The target is a bacterial GNAT family N-acetyltransferase.

Target sequence: MDYTIRAGEKKDFPKILDYIKELADFENALENVTNSVEKMEDESQYFKTFVVENQEGEIVAFALYFFAYFTWIGKSLYLDDLYIDKKHRRKGIASALINKIMEVAKSENCKRVRWQVLDWNVDAIELYKKANARLDYEWVNCDYDEEGIKNYKNI

Starting minibinder sequence: MEYFPVVSRERLEALKRLADALSEEEFVRRHLAFYEVDPGDREAYEFFKRAHEGLRARVERER

Folding the sequences together gives this model.
């Protein structure tokens, strides 16, 4: 395989953030990216990453995950983001990253692995179903963004 | 699959706004160009067409 997957470190945050900003800029949402390398370093206890390097040592993909706790079953893993550089698609990198996520979940004795997929992305859904993931359509997400938190009034 | 394997909530919101602003043809062409995909790649073309349709459906439901 022409790629190496390794645990991401603080030195990788600039490149990870560059990818996030590139996507956001393309989607006309760069101003919505309020994160920074300094903030990622300061908050690194809240997440972990894997990075994928090509033969030249360039980072071409990443996955970001965190551990969560659920009252009935305990420690679980949430996969928040998975990105592959456009020039390195269709090389099995997404699957390899998901396999690494599952390896972590096994070694950490997690009781659940969860991520979300866009409901119109039938190809990804089919892949996940073939890998025996359970699909759950019943939950409504309830969210407050930063402004919503600031303006929240007790009910 | 390889375009949107796992997508954050913030990115989903940005994609919905982009799909609302662009016609299907504009959305598809923009994405083919961004991902440096041959415009003749029918599979990729249909994928992004489906993406626009799905994102638009969500935008319409939320109005």
């Amino acid at each position: 395989m022409d790629y190496t997957i390794r645990a991401g470190e603080k030195k990788d945050f600039p490149k990870i953030l560059d990818y996030i900003k590139e996507l956001a800029d393309f989607e006309n949402a760069l101003e919505n990216v309020t994160n920074s390398v300094e903030k990622m370093e300061d908050e690194s206890q809240y997440f972990k990453t894997f990075v994928v390097e090509n033969q030249e040592g360039e980072i071409v993909a990443f996955a970001l995950y965190f551990f969560a706790y659920f009252t009935w079953i305990g420690k679980s893993l949430y996969l928040d983001d998975l990105y592959i550089d456009k020039k390195h698609r269709r090389k099995g990198i997404a699957s390899a990253l998901i396999n690494k996520i599952m390896e972590v979940a096994k070694s950490e004795n997690c009781k659940r692995v969860r991520w979300q997929v866009l409901d119109w992305n039938v190809d990804a859904i089919e892949l996940y179903k073939k890998a025996n993931a359970r699909l759950d359509y019943e939950w409504v997400n309830c969210d407050y963004d930063e402004e919503g938190i600031k303006n929240y009034k007790n009910i | 699959m390889e375009y949107f394997p796992v997508v954050s909530r913030e990115r989903l919101e940005a994609l919905k706004r982009l799909a609302d602003a662009l016609s299907e043809e504009e959305f598809v062409r923009r994405h083919l160009a961004f991902y440096e995909v041959d415009p003749g790649d029918r599979e990729a073309y249909e994928f992004f067409k489906r993406a626009h349709e799905g994102l638009r459906a969500r935008v319409e439901r939320e109005r």

All structures and effects on binding described here are computed, not measured.

The first mutant is M1F+Y35E+L55A. In the starting binder, M1 rests against target A94, A124 and L127, Y35 against target K86 and R89, and L55 against target W120. Incorporating these edits is predicted to reduce affinity, and the starting design remains the parent sequence. The mutant cannot be placed reliably on the target, so its contacts are unknown. Shortening L55 may leave W120 poorly covered, but any of the three edits could be responsible.

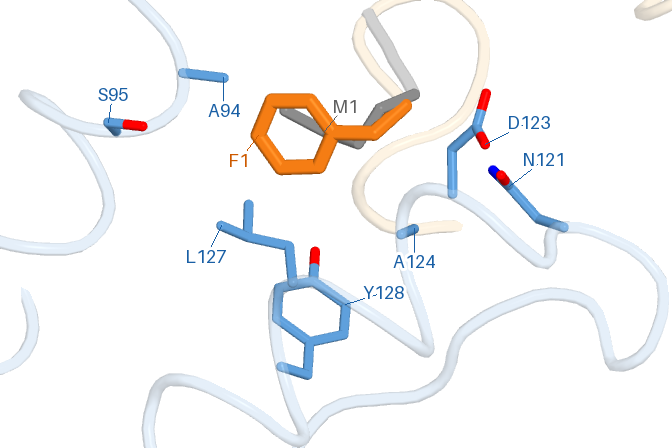
M1F near target A94, A124 and L127, with the old side chain gray, the new one orange and target residues blue. Throughout, dashed lines are the polar contacts of just the one model drawn; some don't hold up in repeat predictions, and the text doesn't count them.

In R11N+L12S+R58Q, the original R11 contacts target L23 and forms a salt bridge with target E27, L12 touches target L118, and R58 pairs with target D119. The combination is predicted to be favorable for binding and becomes the parent sequence. N11 stays against L23, S12 only grazes L118, and Q58 has no stable partner. Elsewhere, binder Y3 gains a backbone hydrogen bond to target N121, A14 meets target E27, and R50 pairs with target D123. The new side chains may let the binder settle into a better position, offsetting the two lost salt bridges.

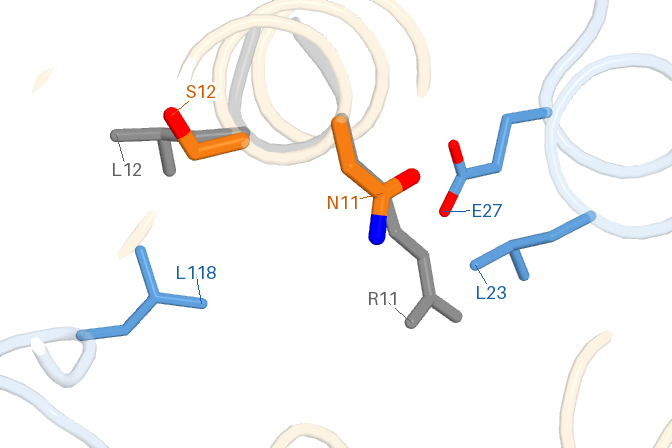
R11N and L12S with target L23, E27 and L118.

V6N+F34M replaces two hydrophobic residues: V6 sits among target L79, D81, L82 and W115, while F34 lies across target E22, L23 and F26. The pair is predicted to render the binder much less potent at binding the target. N6 hydrogen-bonds to the L79 backbone but packs only against L82, and M34 keeps F26 and a backbone bond to target K86 while losing E22 and L23. One new hydrogen bond probably cannot repay the packing lost at two sites.

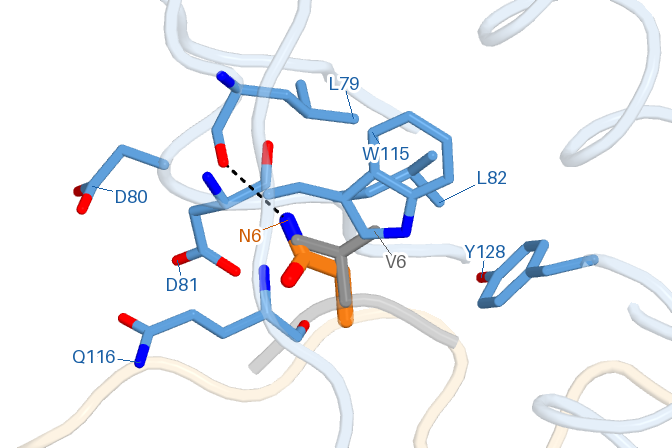
V6N with target L79, D81, L82 and W115.

V6L+L18A+R50E changes the same valine, along with L18, which touches target E27, and R50, the partner of target D123. For the binder in complex with the target, this variant is predicted to be strongly affinity-reducing. L6 keeps all of valine's partners, but A18 hardly reaches E27 and E50 loses the salt bridge. A negative charge near D123 is a plausible cause, although a poorer fit of leucine at position 6 cannot be excluded.

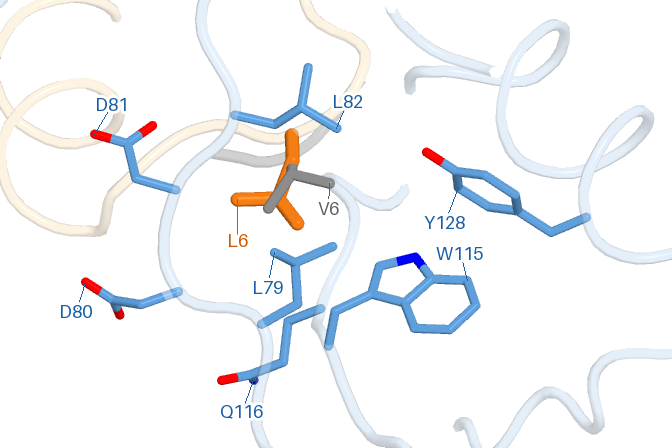
V6L with target L79, D81, L82 and W115.

In P5E+L18G, the original P5 touches target A94 and makes a backbone hydrogen bond to target Y128, while L18 lies against target E27. It would seem that these edits leave predicted affinity far lower. E5 only brushes its neighbors and loses the Y128 bond, and G18 makes no lasting contact. A carboxylate is likely ill suited to the nonpolar surface around target A124 and L127, and glycine may destabilize the binder's first helix.

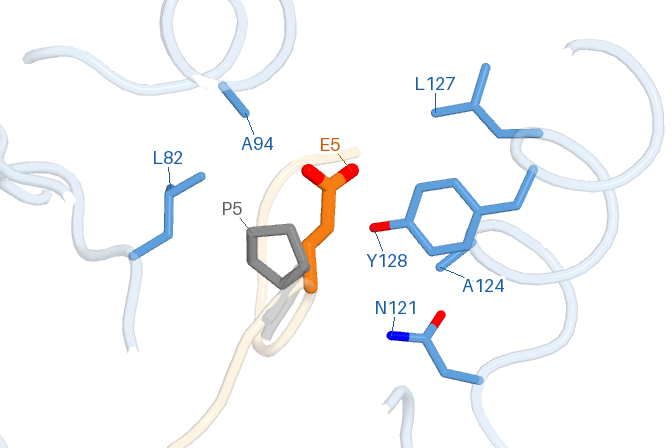
P5E with target A94, A124, L127 and Y128.

P5L+L55W changes that proline again, together with L55, which rests on target W120. Incorporating the pair is expected to boost affinity, and this mutant becomes the parent sequence. L5 preserves the backbone bond to target Y128 and packs against target A124 and L127, while binder M1 shifts to target R90. W55 spans both target L118 and W120. Each edit plausibly helps by covering more hydrophobic surface, though neither is tested alone.

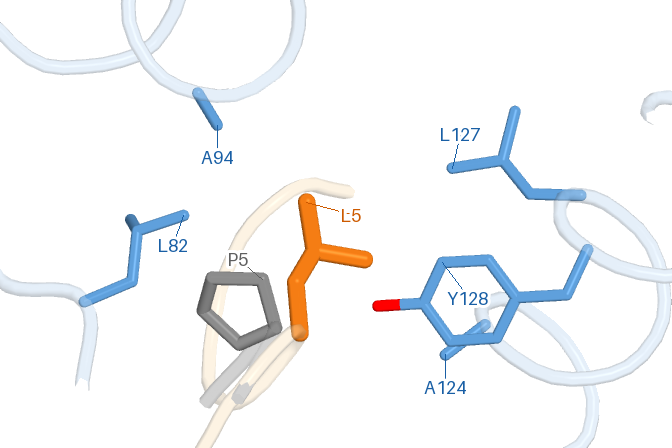
P5L with target A94, A124, L127 and Y128.

Y35M+V37I+E46A alters one interface residue, Y35, which contacts target K86 and R89; V37 and E46 have no steady partners on the target. The set is predicted to be roughly neutral for binding and is not carried forward. M35 retains only R89, and I37 and A46 stay out of contact. The tyrosine ring therefore appears dispensable.

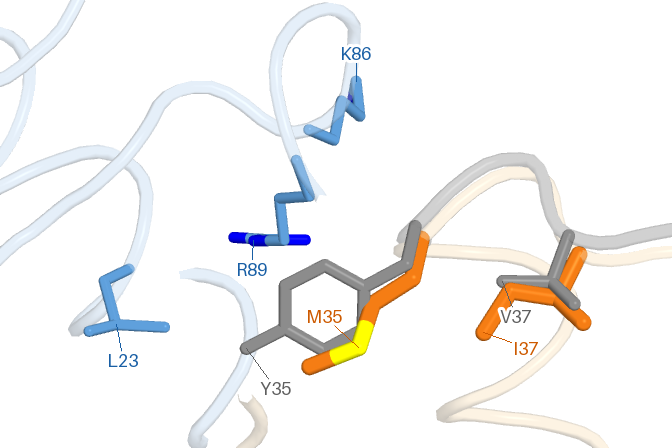
Y35M and V37I with target L23, K86 and R89.

In A14M+A51K+R61H, the parent's A14 touches target E27, A51 touches target W120, and R61 forms a salt bridge with target D119. These edits are predicted to render the binder far less potent at binding the target. M14 extends to target A29, and K51 adds a hydrogen bond to target N121 and a salt bridge with target D123. However, H61 loses D119, and binder F4 and V7 lose target W120 and L118. Long side chains in place of the alanines may disturb the neighboring packing.

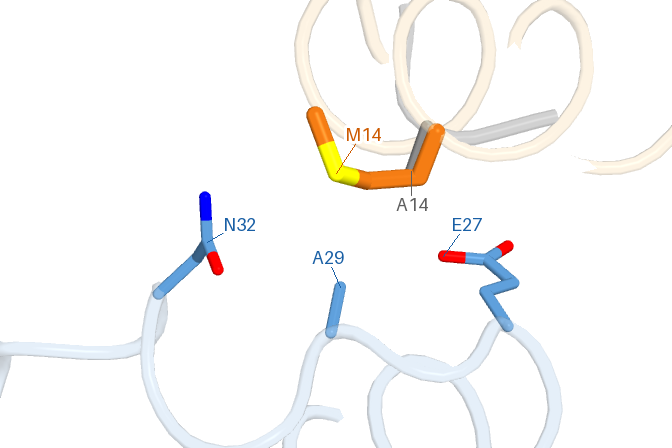
A14M with target E27, A29 and N32.

E2Q+N11R+Y35W restores the starting arginine at position 11. In the parent sequence, E2 makes a backbone hydrogen bond to target R89, N11 contacts target L23 and hydrogen-bonds to target E27, and Y35 touches target K86 and R89. In complex with the target, this variant is predicted to be affinity-reducing. Q2 keeps its bond, R11 regains the E27 salt bridge, and W35 additionally reaches target L23 and Y83, while binder A14 loses E27. The contacts do not readily explain the decline, though it fits the earlier gain when R11 was replaced.

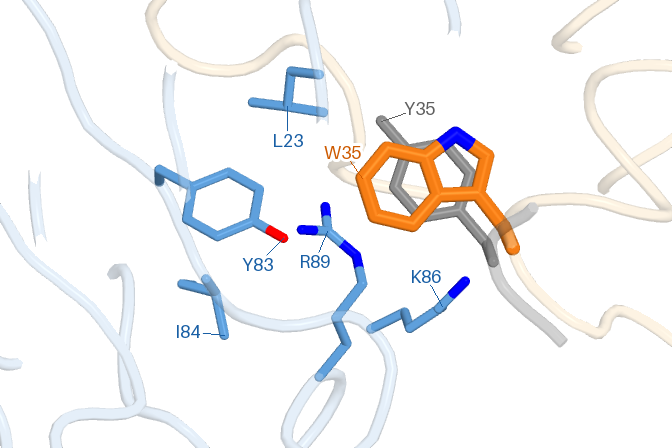
Y35W with target L23, Y83, K86 and R89.

F47I+A51M+G54I reshapes the binder's third helix, where F47 contacts target W120 and N121, A51 touches W120, and G54 only skims it. Predicted affinity would seem to end up much lower. I47 moves to target D123, M51 contacts W120 and N121, and I54 contacts W120 and target V122, but binder W55 loses target L118. Removing the aromatic ring while adding bulk nearby probably spoils the fit around W120.

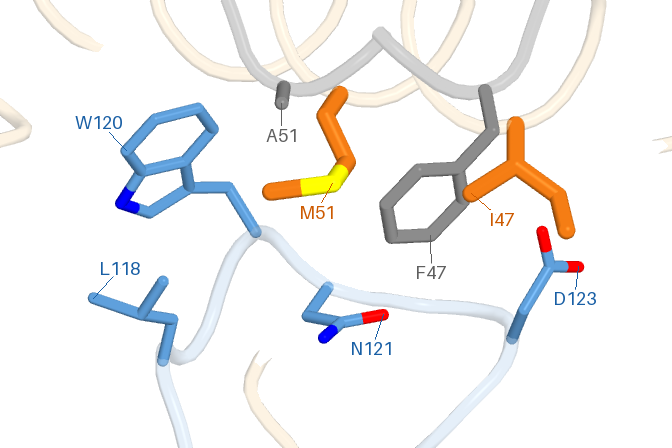
F47I and A51M with target L118, W120, N121 and D123.

In A14V+L18H, the original A14 lies against target E27, and L18 lightly brushes target F26, E27 and N28. Incorporating both edits is predicted to reduce affinity sharply. V14 reaches target A29 and H18 hydrogen-bonds to the E27 backbone, but binder R30 loses its hydrogen bond to N28. As with methionine, a larger residue at position 14 may hold the helix away from this part of the target.

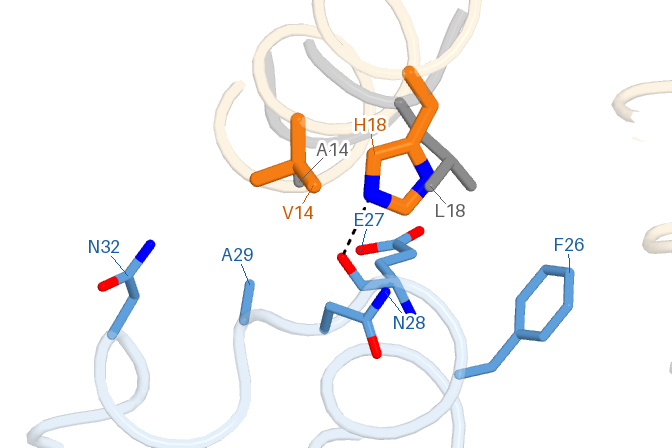
A14V and L18H with target F26, E27, N28 and A29.

S12A+R30I+W55R changes S12, which grazes target L118, and two better-connected residues. R30 lies on target F26 and hydrogen-bonds to its backbone and to target N28, while W55 covers target L118 and W120. The combination is predicted to be highly unfavorable for binding. No dependable binding arrangement emerges. Isoleucine cannot make arginine's side-chain hydrogen bonds, and a charge at position 55 likely suits its hydrophobic partners poorly.

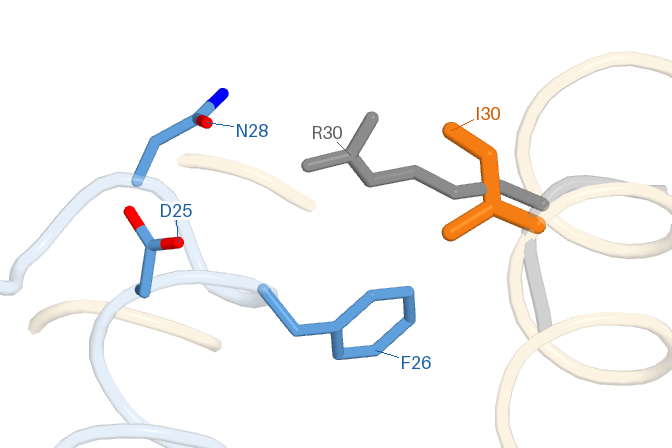
R30I laid onto the parent's pose, with target D25, F26 and N28.

E2K+S12Y+R30Y revisits S12, beside target L118, and R30, bonded to target F26 and N28, and also changes E2, which makes a backbone bond to target R89. The edits are expected to render the binder much less potent at binding the target. Again, the model of the complex is too uncertain to give contacts. Loss of R30 is common to both mutants, but a bulky residue at position 12 or the charge reversal at position 2 could also contribute.

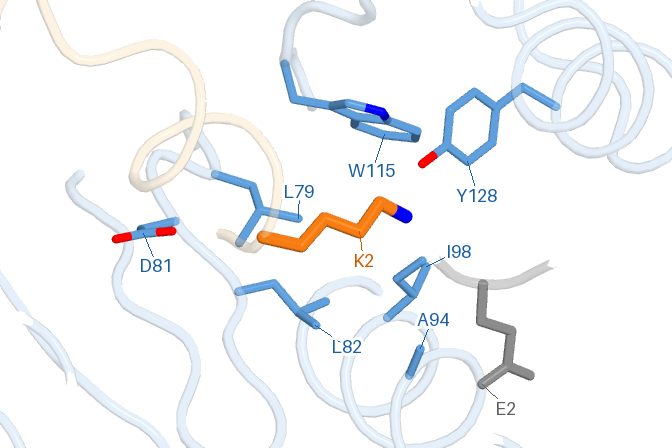
E2K laid onto the parent's pose, with target L79, D81, L82 and A94.

In A14L+F34E+E36K, the parent's A14 touches target E27, F34 covers target E22, L23 and F26, and E36 contacts target K86. For the complex, this variant is predicted to be a strongly affinity-reducing change. Its placement on the target is unresolved. On the parent's geometry, E34 would bring a negative charge near E22 and two hydrophobic residues, and K36 would face another lysine, so charge repulsion is a reasonable suspect.

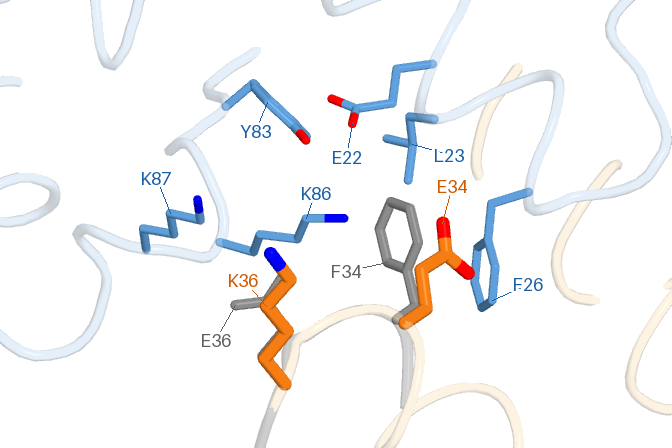
F34E and E36K laid onto the parent's pose, with target E22, L23, F26 and K86.

N11S+G54W replaces N11, which contacts target L23 and E27, and G54, at the edge of target W120. It would seem that the pair leaves computed affinity far lower. S11 keeps a hydrogen bond to E27 but loses L23. W54 contacts W120 and target L118 and hydrogen-bonds to target D119, while binder R61 loses its salt bridge to D119. Like isoleucine, tryptophan may be too large for position 54, and serine may be too short for position 11.

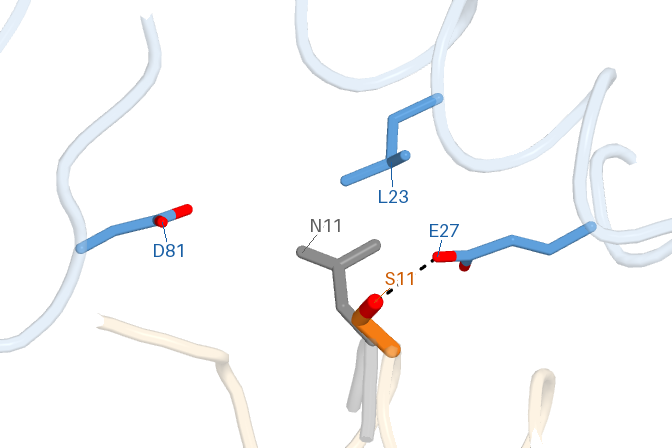
N11S with target L23, E27 and D81.

In F4Q+V7L+H31L, the original F4 touches target W120 and makes a backbone hydrogen bond to target N121, V7 rests on target L118, and H31 on target F26. Incorporating these edits is predicted to cut affinity substantially. The mutant has no well-defined position on the target, which leaves the cause open. Two edits fall in the binder's N-terminal loop, whose fit may depend on an aromatic ring at position 4 or a compact residue at position 7.

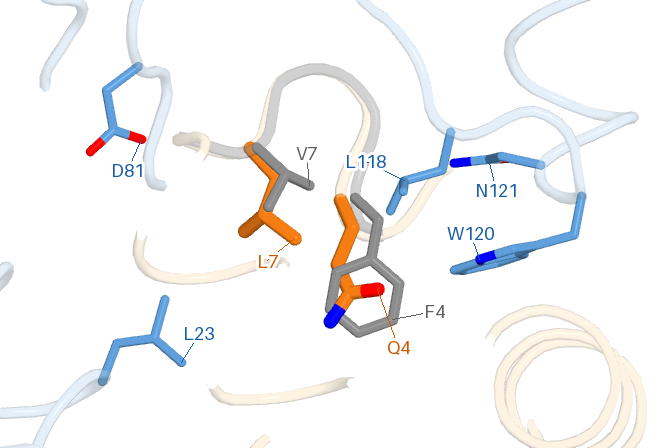
F4Q and V7L with target L118, W120 and N121.

R17Q+R30T removes two arginines: R17 makes only glancing contact with target A29 and N32, whereas R30 hydrogen-bonds to the target's F26 backbone and N28. The pair is predicted to be very unfavorable for binding. Q17 has no stable contact, and T30 loses both bonds and scarcely reaches F26. Binder L5 and V6 also lose target Y128 and L79, respectively. Because R17 is peripheral, R30 is the likelier source of the decline.

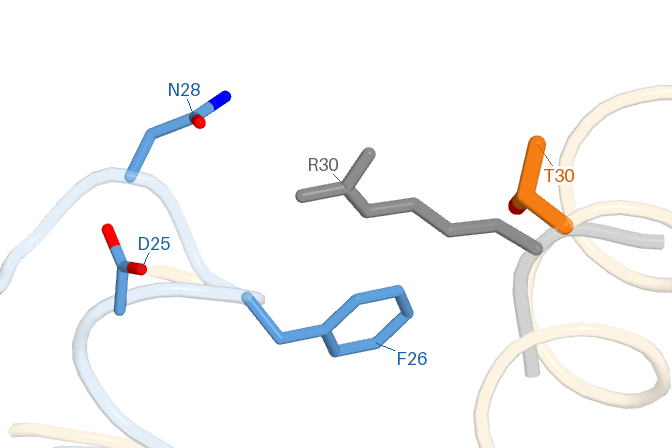
R30T with target D25, F26 and N28.

In R17W+H31L+A51V, the parent's R17 skims target A29 and N32, H31 touches target F26, and A51 touches target W120. These edits are predicted to render the binder considerably less potent at binding the target. W17 finds no partner. L31 and V51 keep their contacts, but binder R30 loses its bond to target N28, and binder F4 and F47 both lose W120. The two substitutions may displace their neighbors, consistent with the other mutants at positions 31 and 51.

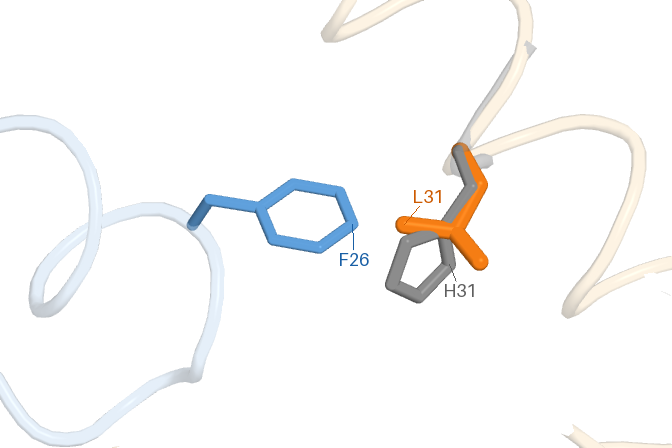
H31L with target F26.

F4Y+A21S+Y35M changes F4, which touches target W120 and makes a backbone bond to target N121; A21, which has no steady target contact; and Y35, which touches target K86 and R89. For the binder in complex with the target, this variant is predicted to be affinity-enhancing, and it becomes the parent sequence. Y4 keeps the N121 bond but no longer packs against W120, S21 stays out of contact, and M35 retains R89. Binder M1 gains a backbone hydrogen bond to target D123, which may help. Y35M appeared earlier in a neutral mutant, hinting at a role for the other two edits, but the contacts do not identify the cause.

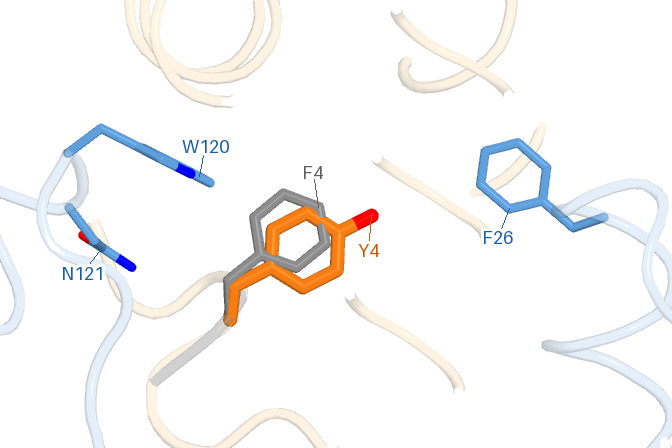
F4Y with target F26, W120 and N121.

This last mutant is the best design overall. It carries F4Y+P5L+R11N+L12S+A21S+Y35M+L55W+R58Q and is predicted to bind far better than the starting design, with a confidently modelled interface.

Final binder sequence: MEYYLVVSRENSEALKRLADSLSEEEFVRRHLAFMEVDPGDREAYEFFKRAHEGWRAQVERER

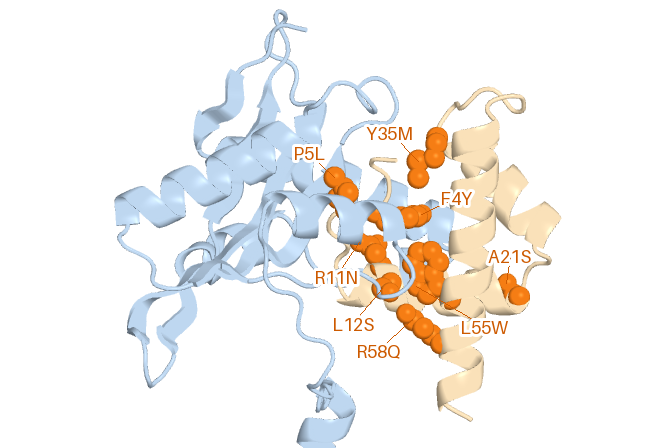
The final complex, with the target pale blue, the binder pale orange and side chains that differ from the start as orange spheres.

Because every mutant combines edits, preferences at single positions are inferences. The predictions favor an N-terminal loop that makes backbone hydrogen bonds to target N121, D123 and Y128, with an aromatic residue at position 4 and aliphatic residues after it: L5 against target A124 and L127, V6 against target L79, D81 and L82, and V7 against target L118. Target W120 appears best served by aromatic F47 and W55, with small A51 and G54 between them. Around target L23, F26 and E27, the favored binder residues are a mid-sized polar N11, a small A14, the hydrogen-bonding R30, H31 and an aromatic F34. The best design also has complementary charges, with R9, R50 and R61 facing target D143, D123 and D119, and E36 and D41 facing target K86 and R90. Position 35 accepts tyrosine or methionine.

The predictions disfavor polar or charged side chains at positions 5, 6, 34 and 55, charge reversals at 36 and 50, replacement of R30 or L18, and added bulk at 14, 51 and 54. Against this target, a new hydrogen bond or salt bridge often fails to raise predicted affinity when existing contacts are lost along the way.